Scientist: How does a nanobody cover a hydrophobic patch on a helix while satisfying the charged side chains around it? Our target is a carrier domain-containing protein from Nocardiaceae.

Its sequence is: MVRSSLERAGRLPVDPWALADDDNLFDAGLSSHASVAVLVDLEESAQVEFPDHLLRRSTFSTIATIRDALDHVAALVPASDELAKGVAR

The starting nanobody, numbered sequentially like the target, is: EVQLVESGGGLVQPGGSLTLSCAASGFSIGDALMAWYRQAPGKKRELVAYIESEDYIKYMKSVKGRFTISRDNAKNSVYLQMNSLRAEDTAVYYCAAIIEETFPRYWGQGTLVTVSS

Colleague: The structures here are predicted, and each effect comes from comparing modelled interfaces, so nothing is measured. At the start, binder Leu33, Leu47, Tyr50 and Ile98 cover the target helix around Val36 and Val40. Binder Arg45, Glu52 and Arg105 form salt bridges with target Glu49, Arg11 and Glu43, respectively.

Scientist: What does Phe103Leu do in the binder's CDR3?

Colleague: It is predicted to leave stability about the same, so Phe103 stays. The ring lies against target Val36, Leu55, Arg56 and Phe60, whereas leucine only grazes Leu55. New contacts from binder Glu101 and Thr102 may compensate.

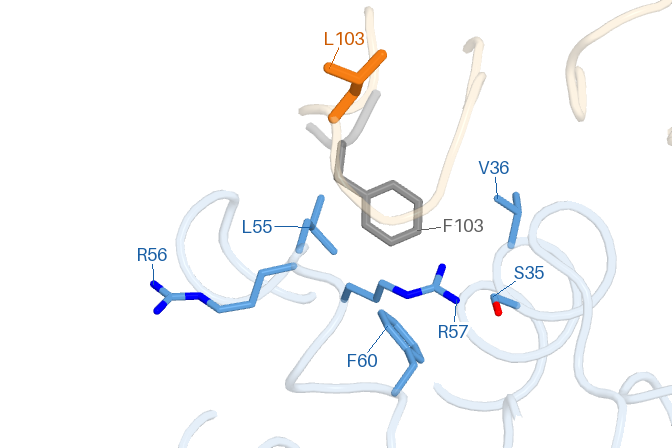
Phe103Leu, with the old side chain gray, the new one orange, and target residues including Val36, Leu55 and Phe60 blue. Only one of the repeated predictions is pictured each time, with dashes for its possible hydrogen bonds; the discussion ignores those that don't recur across predictions.

Scientist: And Pro104Ala, next door?

Colleague: That is predicted to stabilize the complex greatly, giving the best design so far. Proline brushes target Asp52, and alanine has no lasting contact, but binder Ile98 now reaches target Leu39, and binder Phe103 reaches target Arg57. Removing proline's backbone constraint may let the loop settle better.

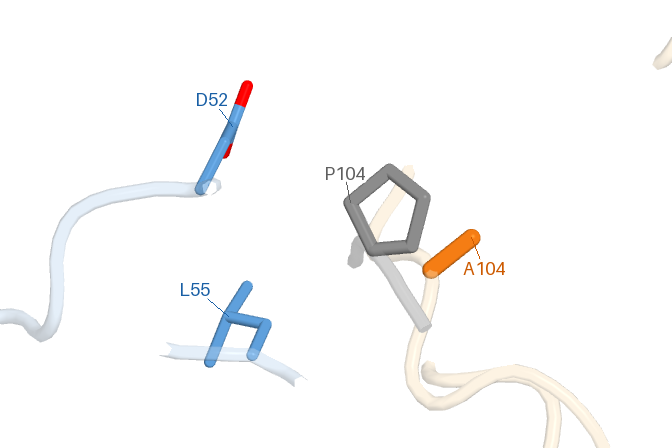
Pro104Ala beside target Asp52 and Leu55.

Scientist: What about Glu54Val in CDR2?

Colleague: It is predicted to stabilize the complex and is carried forward. Glutamate has no regular partner, while valine rests against target His33, whose ring may suit a nonpolar neighbor. Among other shifts, binder Tyr50 and Phe103 gain target Ala37 and Leu39, respectively, while His33 loses its packing with binder Glu52 and its hydrogen bond with binder Glu100.

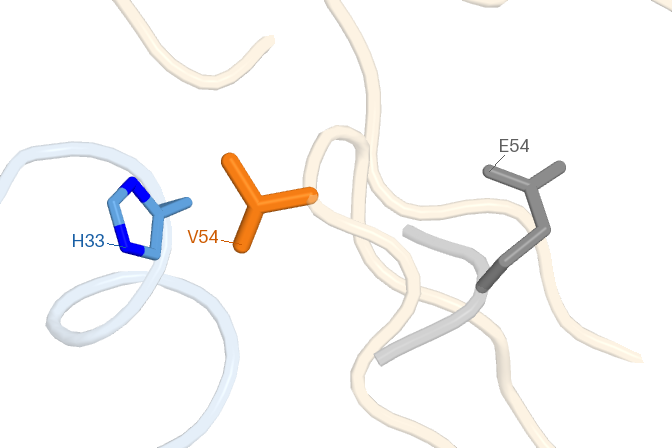
Glu54Val near target His33, with the old binder superimposed on the new pose.

Scientist: Back in CDR3, how does Phe103Arg fare?

Colleague: The prediction is a destabilized complex, so phenylalanine remains. Arginine hydrogen-bonds to target Ser35 but gives up target Leu39 and Phe60, and brings its positive charge near target Arg57. Repulsion and poorer hydrophobic packing may both contribute.

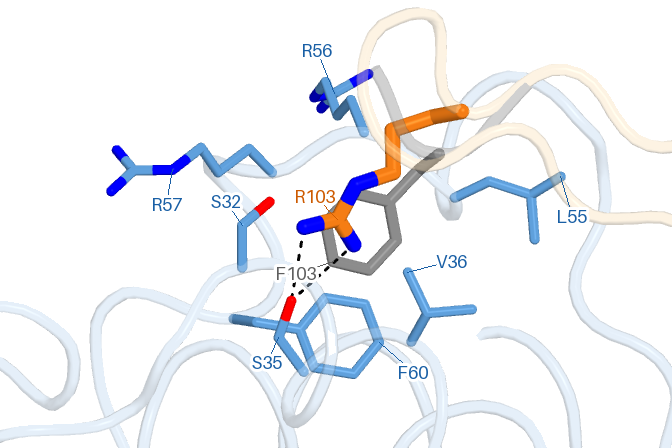
Phe103Arg among target residues including Ser35, Arg57 and Phe60.

Scientist: The next round spans all three CDRs with Leu33Met/Tyr56Glu/Phe103Met. What happens?

Colleague: Together they are predicted to stabilize the complex, and all enter the best design so far. Binder Met33 covers target Val36, Ala37 and Val40, as leucine does. Binder Glu56 meets target Arg11 more lightly than tyrosine, and binder Met103 keeps the ring's partners except target Arg57. These contacts don't explain the gain, and this round cannot credit any single replacement.

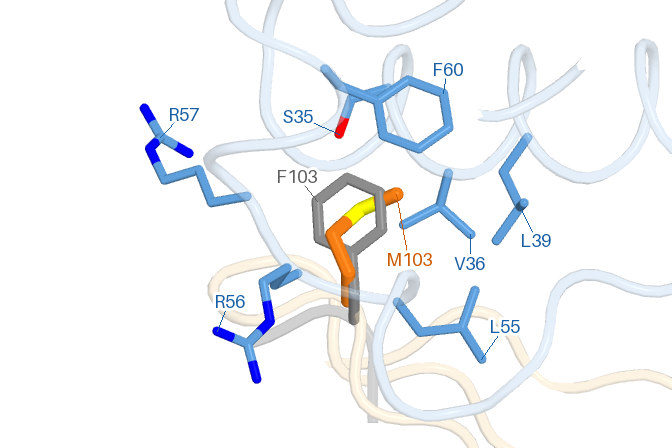
Phe103Met with target residues including Val36, Leu39, Leu55 and Phe60.

Scientist: What follows from Thr102Tyr in CDR3?

Colleague: It is predicted to destabilize the complex and is dropped. Threonine skims target Leu55, Arg56 and Arg57, and tyrosine skims only the first two, so the ring adds bulk without packing. A salt bridge appears between binder Lys58 and target Asp41, leaving the cause of the loss unclear.

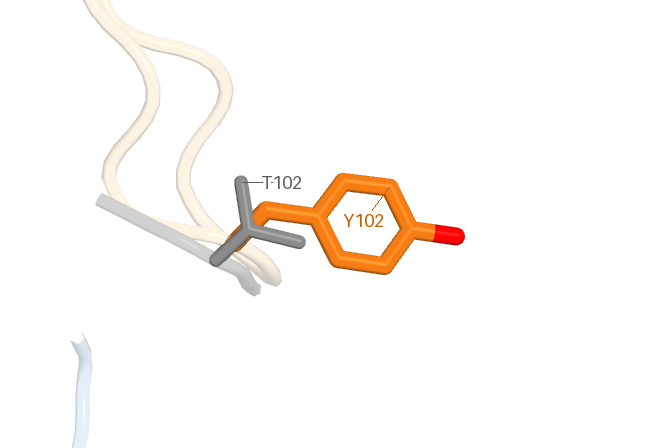
Thr102Tyr, with no target residue near enough to draw.

Scientist: And Ser53Thr in CDR2?

Colleague: Destabilization is predicted, so serine stays. Either side chain makes only glancing contact with target His33. Binder Glu100 loses target Val36 while other contacts form, so there is no obvious explanation, though the added methyl group may fit the loop poorly.

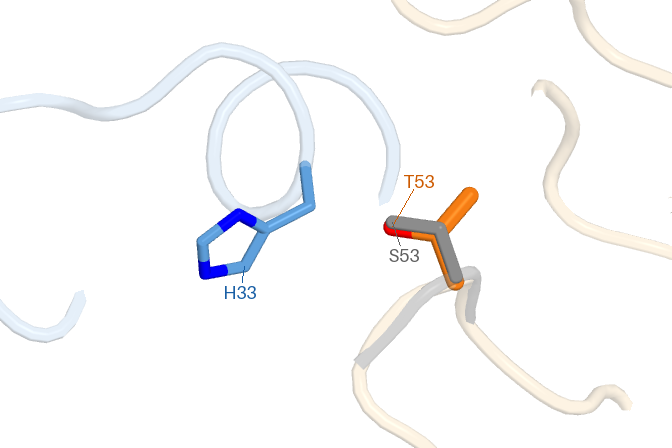
Ser53Thr next to target His33.

Scientist: How about Tyr50Trp, also in CDR2?

Colleague: That is predicted to destabilize the complex severely and is set aside. Tyrosine sits on target Val40, but tryptophan finds no consistent contact. Binder Leu47 also loses Val40, and binder Met33 loses target Ala37, suggesting that the larger ring disturbs the fit along the helix.

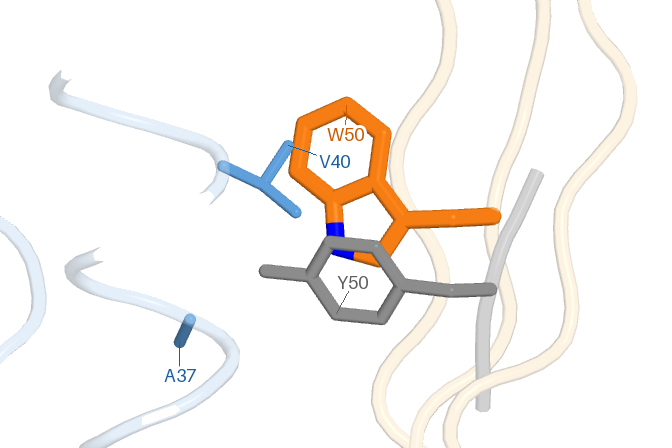
Tyr50Trp with target Ala37 and Val40.

Scientist: What does Glu100Thr do in CDR3?

Colleague: A large destabilization is predicted, and glutamate is retained. Both residues lie against target Ser32, His33 and Val36. However, binder Val54 parts from His33 and binder Met103 from target Leu55, so the shorter, branched side chain may act indirectly, by shifting the loops.

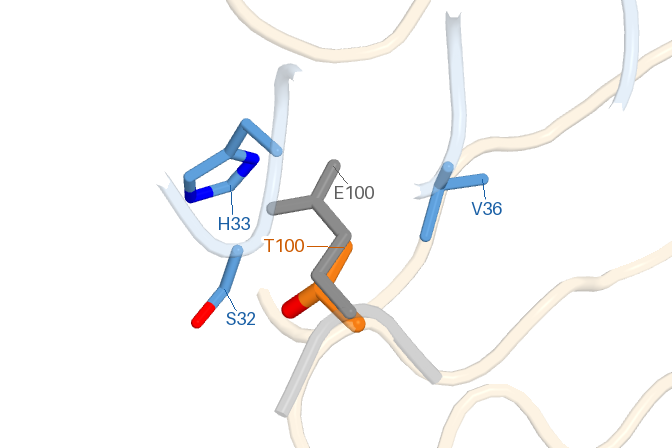
Glu100Thr alongside target Ser32, His33 and Val36.

Scientist: And reversing the neighboring charge with Glu101Lys?

Colleague: Predicted stability is essentially unchanged, and the best design so far keeps Glu101. Its hydrogen bond to target Ser32 gives way to faint contacts between lysine and target Ser32 and Arg57. That bond therefore seems dispensable.

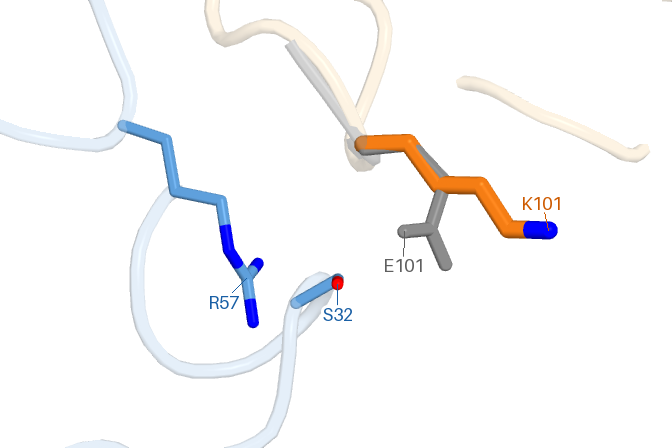
Glu101Lys near target Ser32 and Arg57.

Scientist: What comes of Glu52Ser in CDR2?

Colleague: This replacement is predicted to destabilize the complex and isn't kept. Glutamate pairs with target Arg11, whereas the short, neutral serine has no steady partner, and binder Met33 loses target Val40. Binder Glu56 takes up a salt bridge with Arg11, apparently without making up the difference.

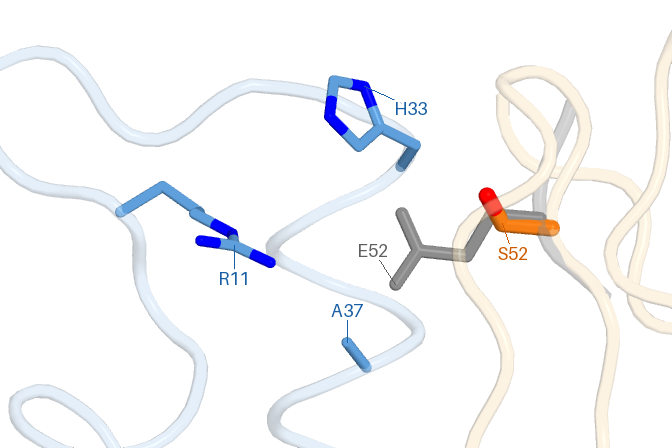
Glu52Ser with target Arg11, His33 and Ala37.

Scientist: What about Tyr50Asn/Lys58Arg/Arg105His, across CDR2 and CDR3?

Colleague: The combination is predicted to destabilize the complex greatly, and none of it is adopted. Beforehand, binder Tyr50 covers target Val40 and binder Lys58 grazes target Asp41. Binder Arg105 pairs with target Glu43, hydrogen-bonds to the backbone of target Phe50 and leans on target Leu55. The variant cannot be placed reliably, so its contacts are unknown. Histidine lacks arginine's reach and usually its charge, but any of the three replacements could be responsible.

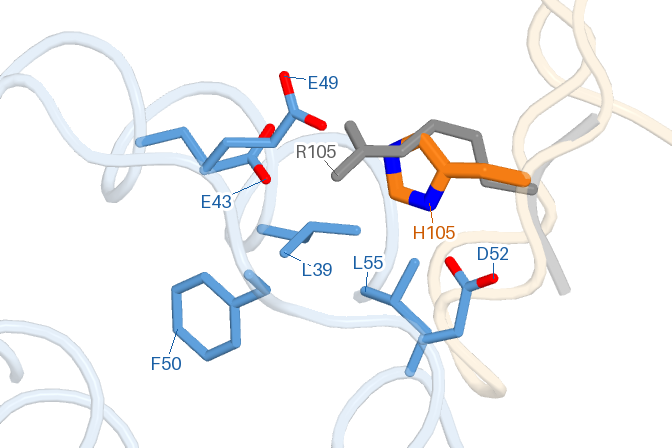
Arg105His near target Glu43, Phe50 and Leu55, with the variant overlaid on the earlier design's pose.

Scientist: How does Thr102Trp turn out in CDR3?

Colleague: It is predicted to destabilize the complex strongly, so threonine stays. Of the light contacts with target Leu55, Arg56 and Arg57, only the first survives. As with tyrosine, binder Lys58 gains its bridge to target Asp41. The contacts say little, but the trend suggests that this position tolerates bulky rings poorly.

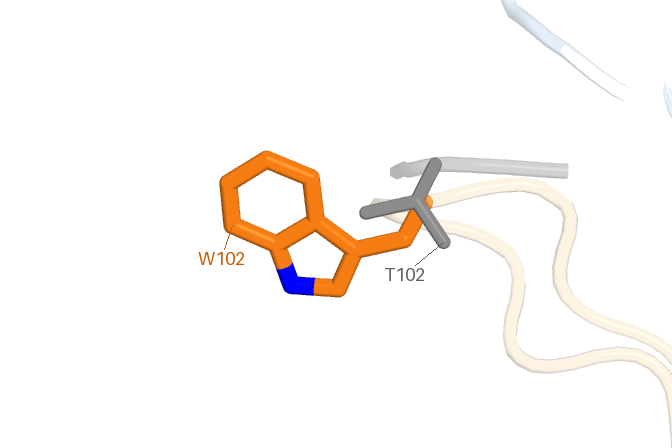
Thr102Trp, with no target residue within drawing distance.

Scientist: And Ser53His in CDR2?

Colleague: The complex is predicted to be greatly destabilized, and serine is kept. Histidine packs against target His33, which serine only brushes, but binder Val54 loses its own contact there. Binder Leu47 and Met103 also lose target Val40 and Leu55, respectively, despite gains elsewhere. Taken with threonine, this suggests that larger residues here unsettle their neighbors.

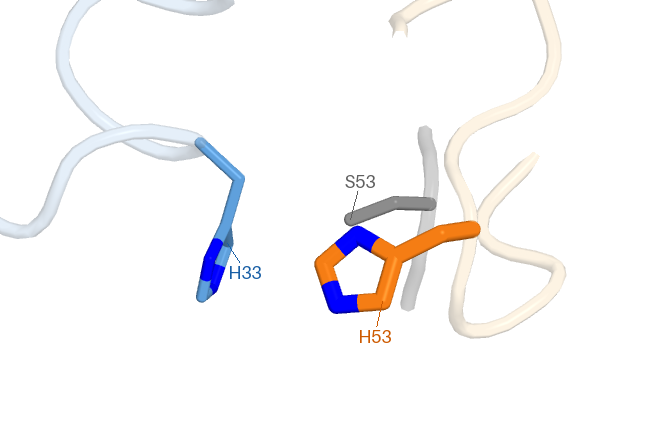
Ser53His beside target His33.

Scientist: Glu52Asp preserves the charge in CDR2. What is the result?

Colleague: It is predicted to destabilize the complex, so glutamate remains. Aspartate, one methylene shorter, loses the salt bridge to target Arg11 and merely grazes target His33. Binder Glu56 again pairs with Arg11 instead. Both replacements at this position fit a need for an acid with enough reach.

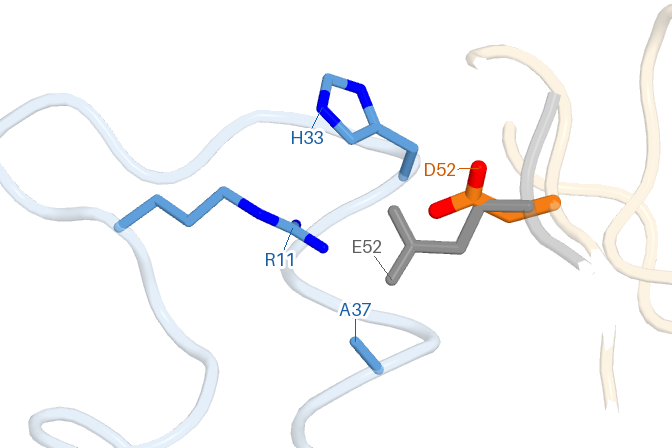
Glu52Asp with target Arg11, His33 and Ala37.

Scientist: What if Met103Phe restores the ring in CDR3?

Colleague: No appreciable change in stability is predicted, and methionine stays. Both side chains contact target Ser35, Val36, Leu39, Leu55, Arg56 and Phe60, with phenylalanine adding Arg57. The earlier combined gain thus probably owes more to Leu33Met, Tyr56Glu or both.

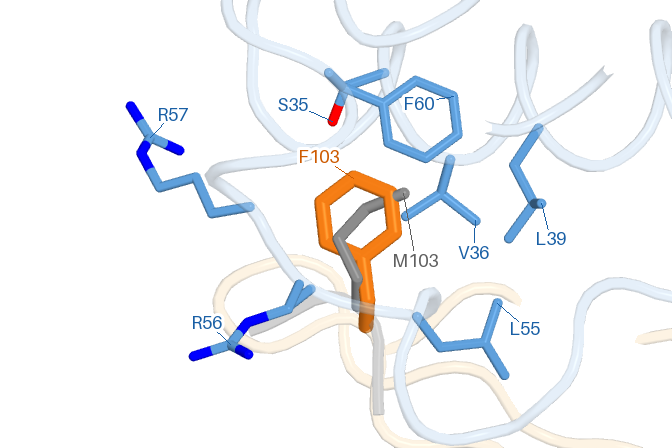
Met103Phe among target residues including Val36, Leu55, Arg57 and Phe60.

Scientist: Which design is best overall?

Colleague: The one carrying Leu33Met/Glu54Val/Tyr56Glu/Phe103Met/Pro104Ala. Its interface is confidently modelled, and its complex is predicted to be far more stable than the starting one.

Its sequence is: EVQLVESGGGLVQPGGSLTLSCAASGFSIGDAMMAWYRQAPGKKRELVAYIESVDEIKYMKSVKGRFTISRDNAKNSVYLQMNSLRAEDTAVYYCAAIIEETMARYWGQGTLVTVSS

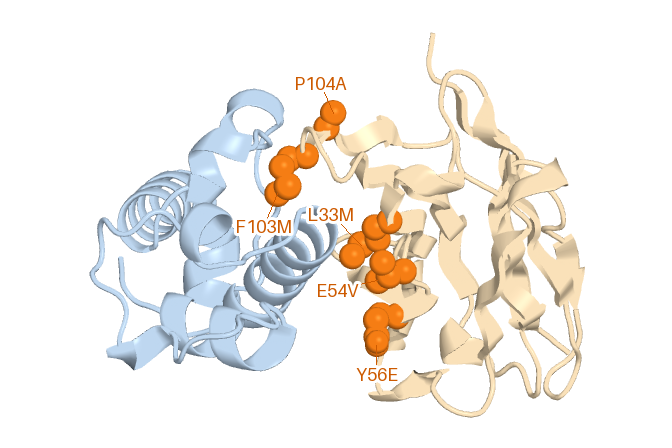
The whole final complex, with the target pale blue, the binder pale orange and side chains that differ from the start as orange spheres.

Scientist: So what does this target want from a binder?

Colleague: The predictions favor a hydrophobic center, with binder Met33, Leu47, Tyr50 and Ile98 over the target's Val36 and Val40 patch. Binder position 103 suits a nonpolar residue such as methionine or phenylalanine, facing target Leu39, Leu55 and Phe60. Valine is favored at binder position 54, against target His33, and alanine is much preferred to proline at binder position 104.

Around that center, the predictions favor glutamate at binder position 52 to reach target Arg11, and at binder position 100 beside target Ser32 and His33. Binder Lys44, Arg45 and Arg105 pair with target Asp81, Glu49 and Glu43, respectively, although no round isolates their contributions.

On the binder, the predictions argue against arginine at 103, tryptophan at 50, large aromatic rings at 102, enlarging Ser53, and shortening Glu52 or Glu100. A new contact is best judged together with what its neighbors lose.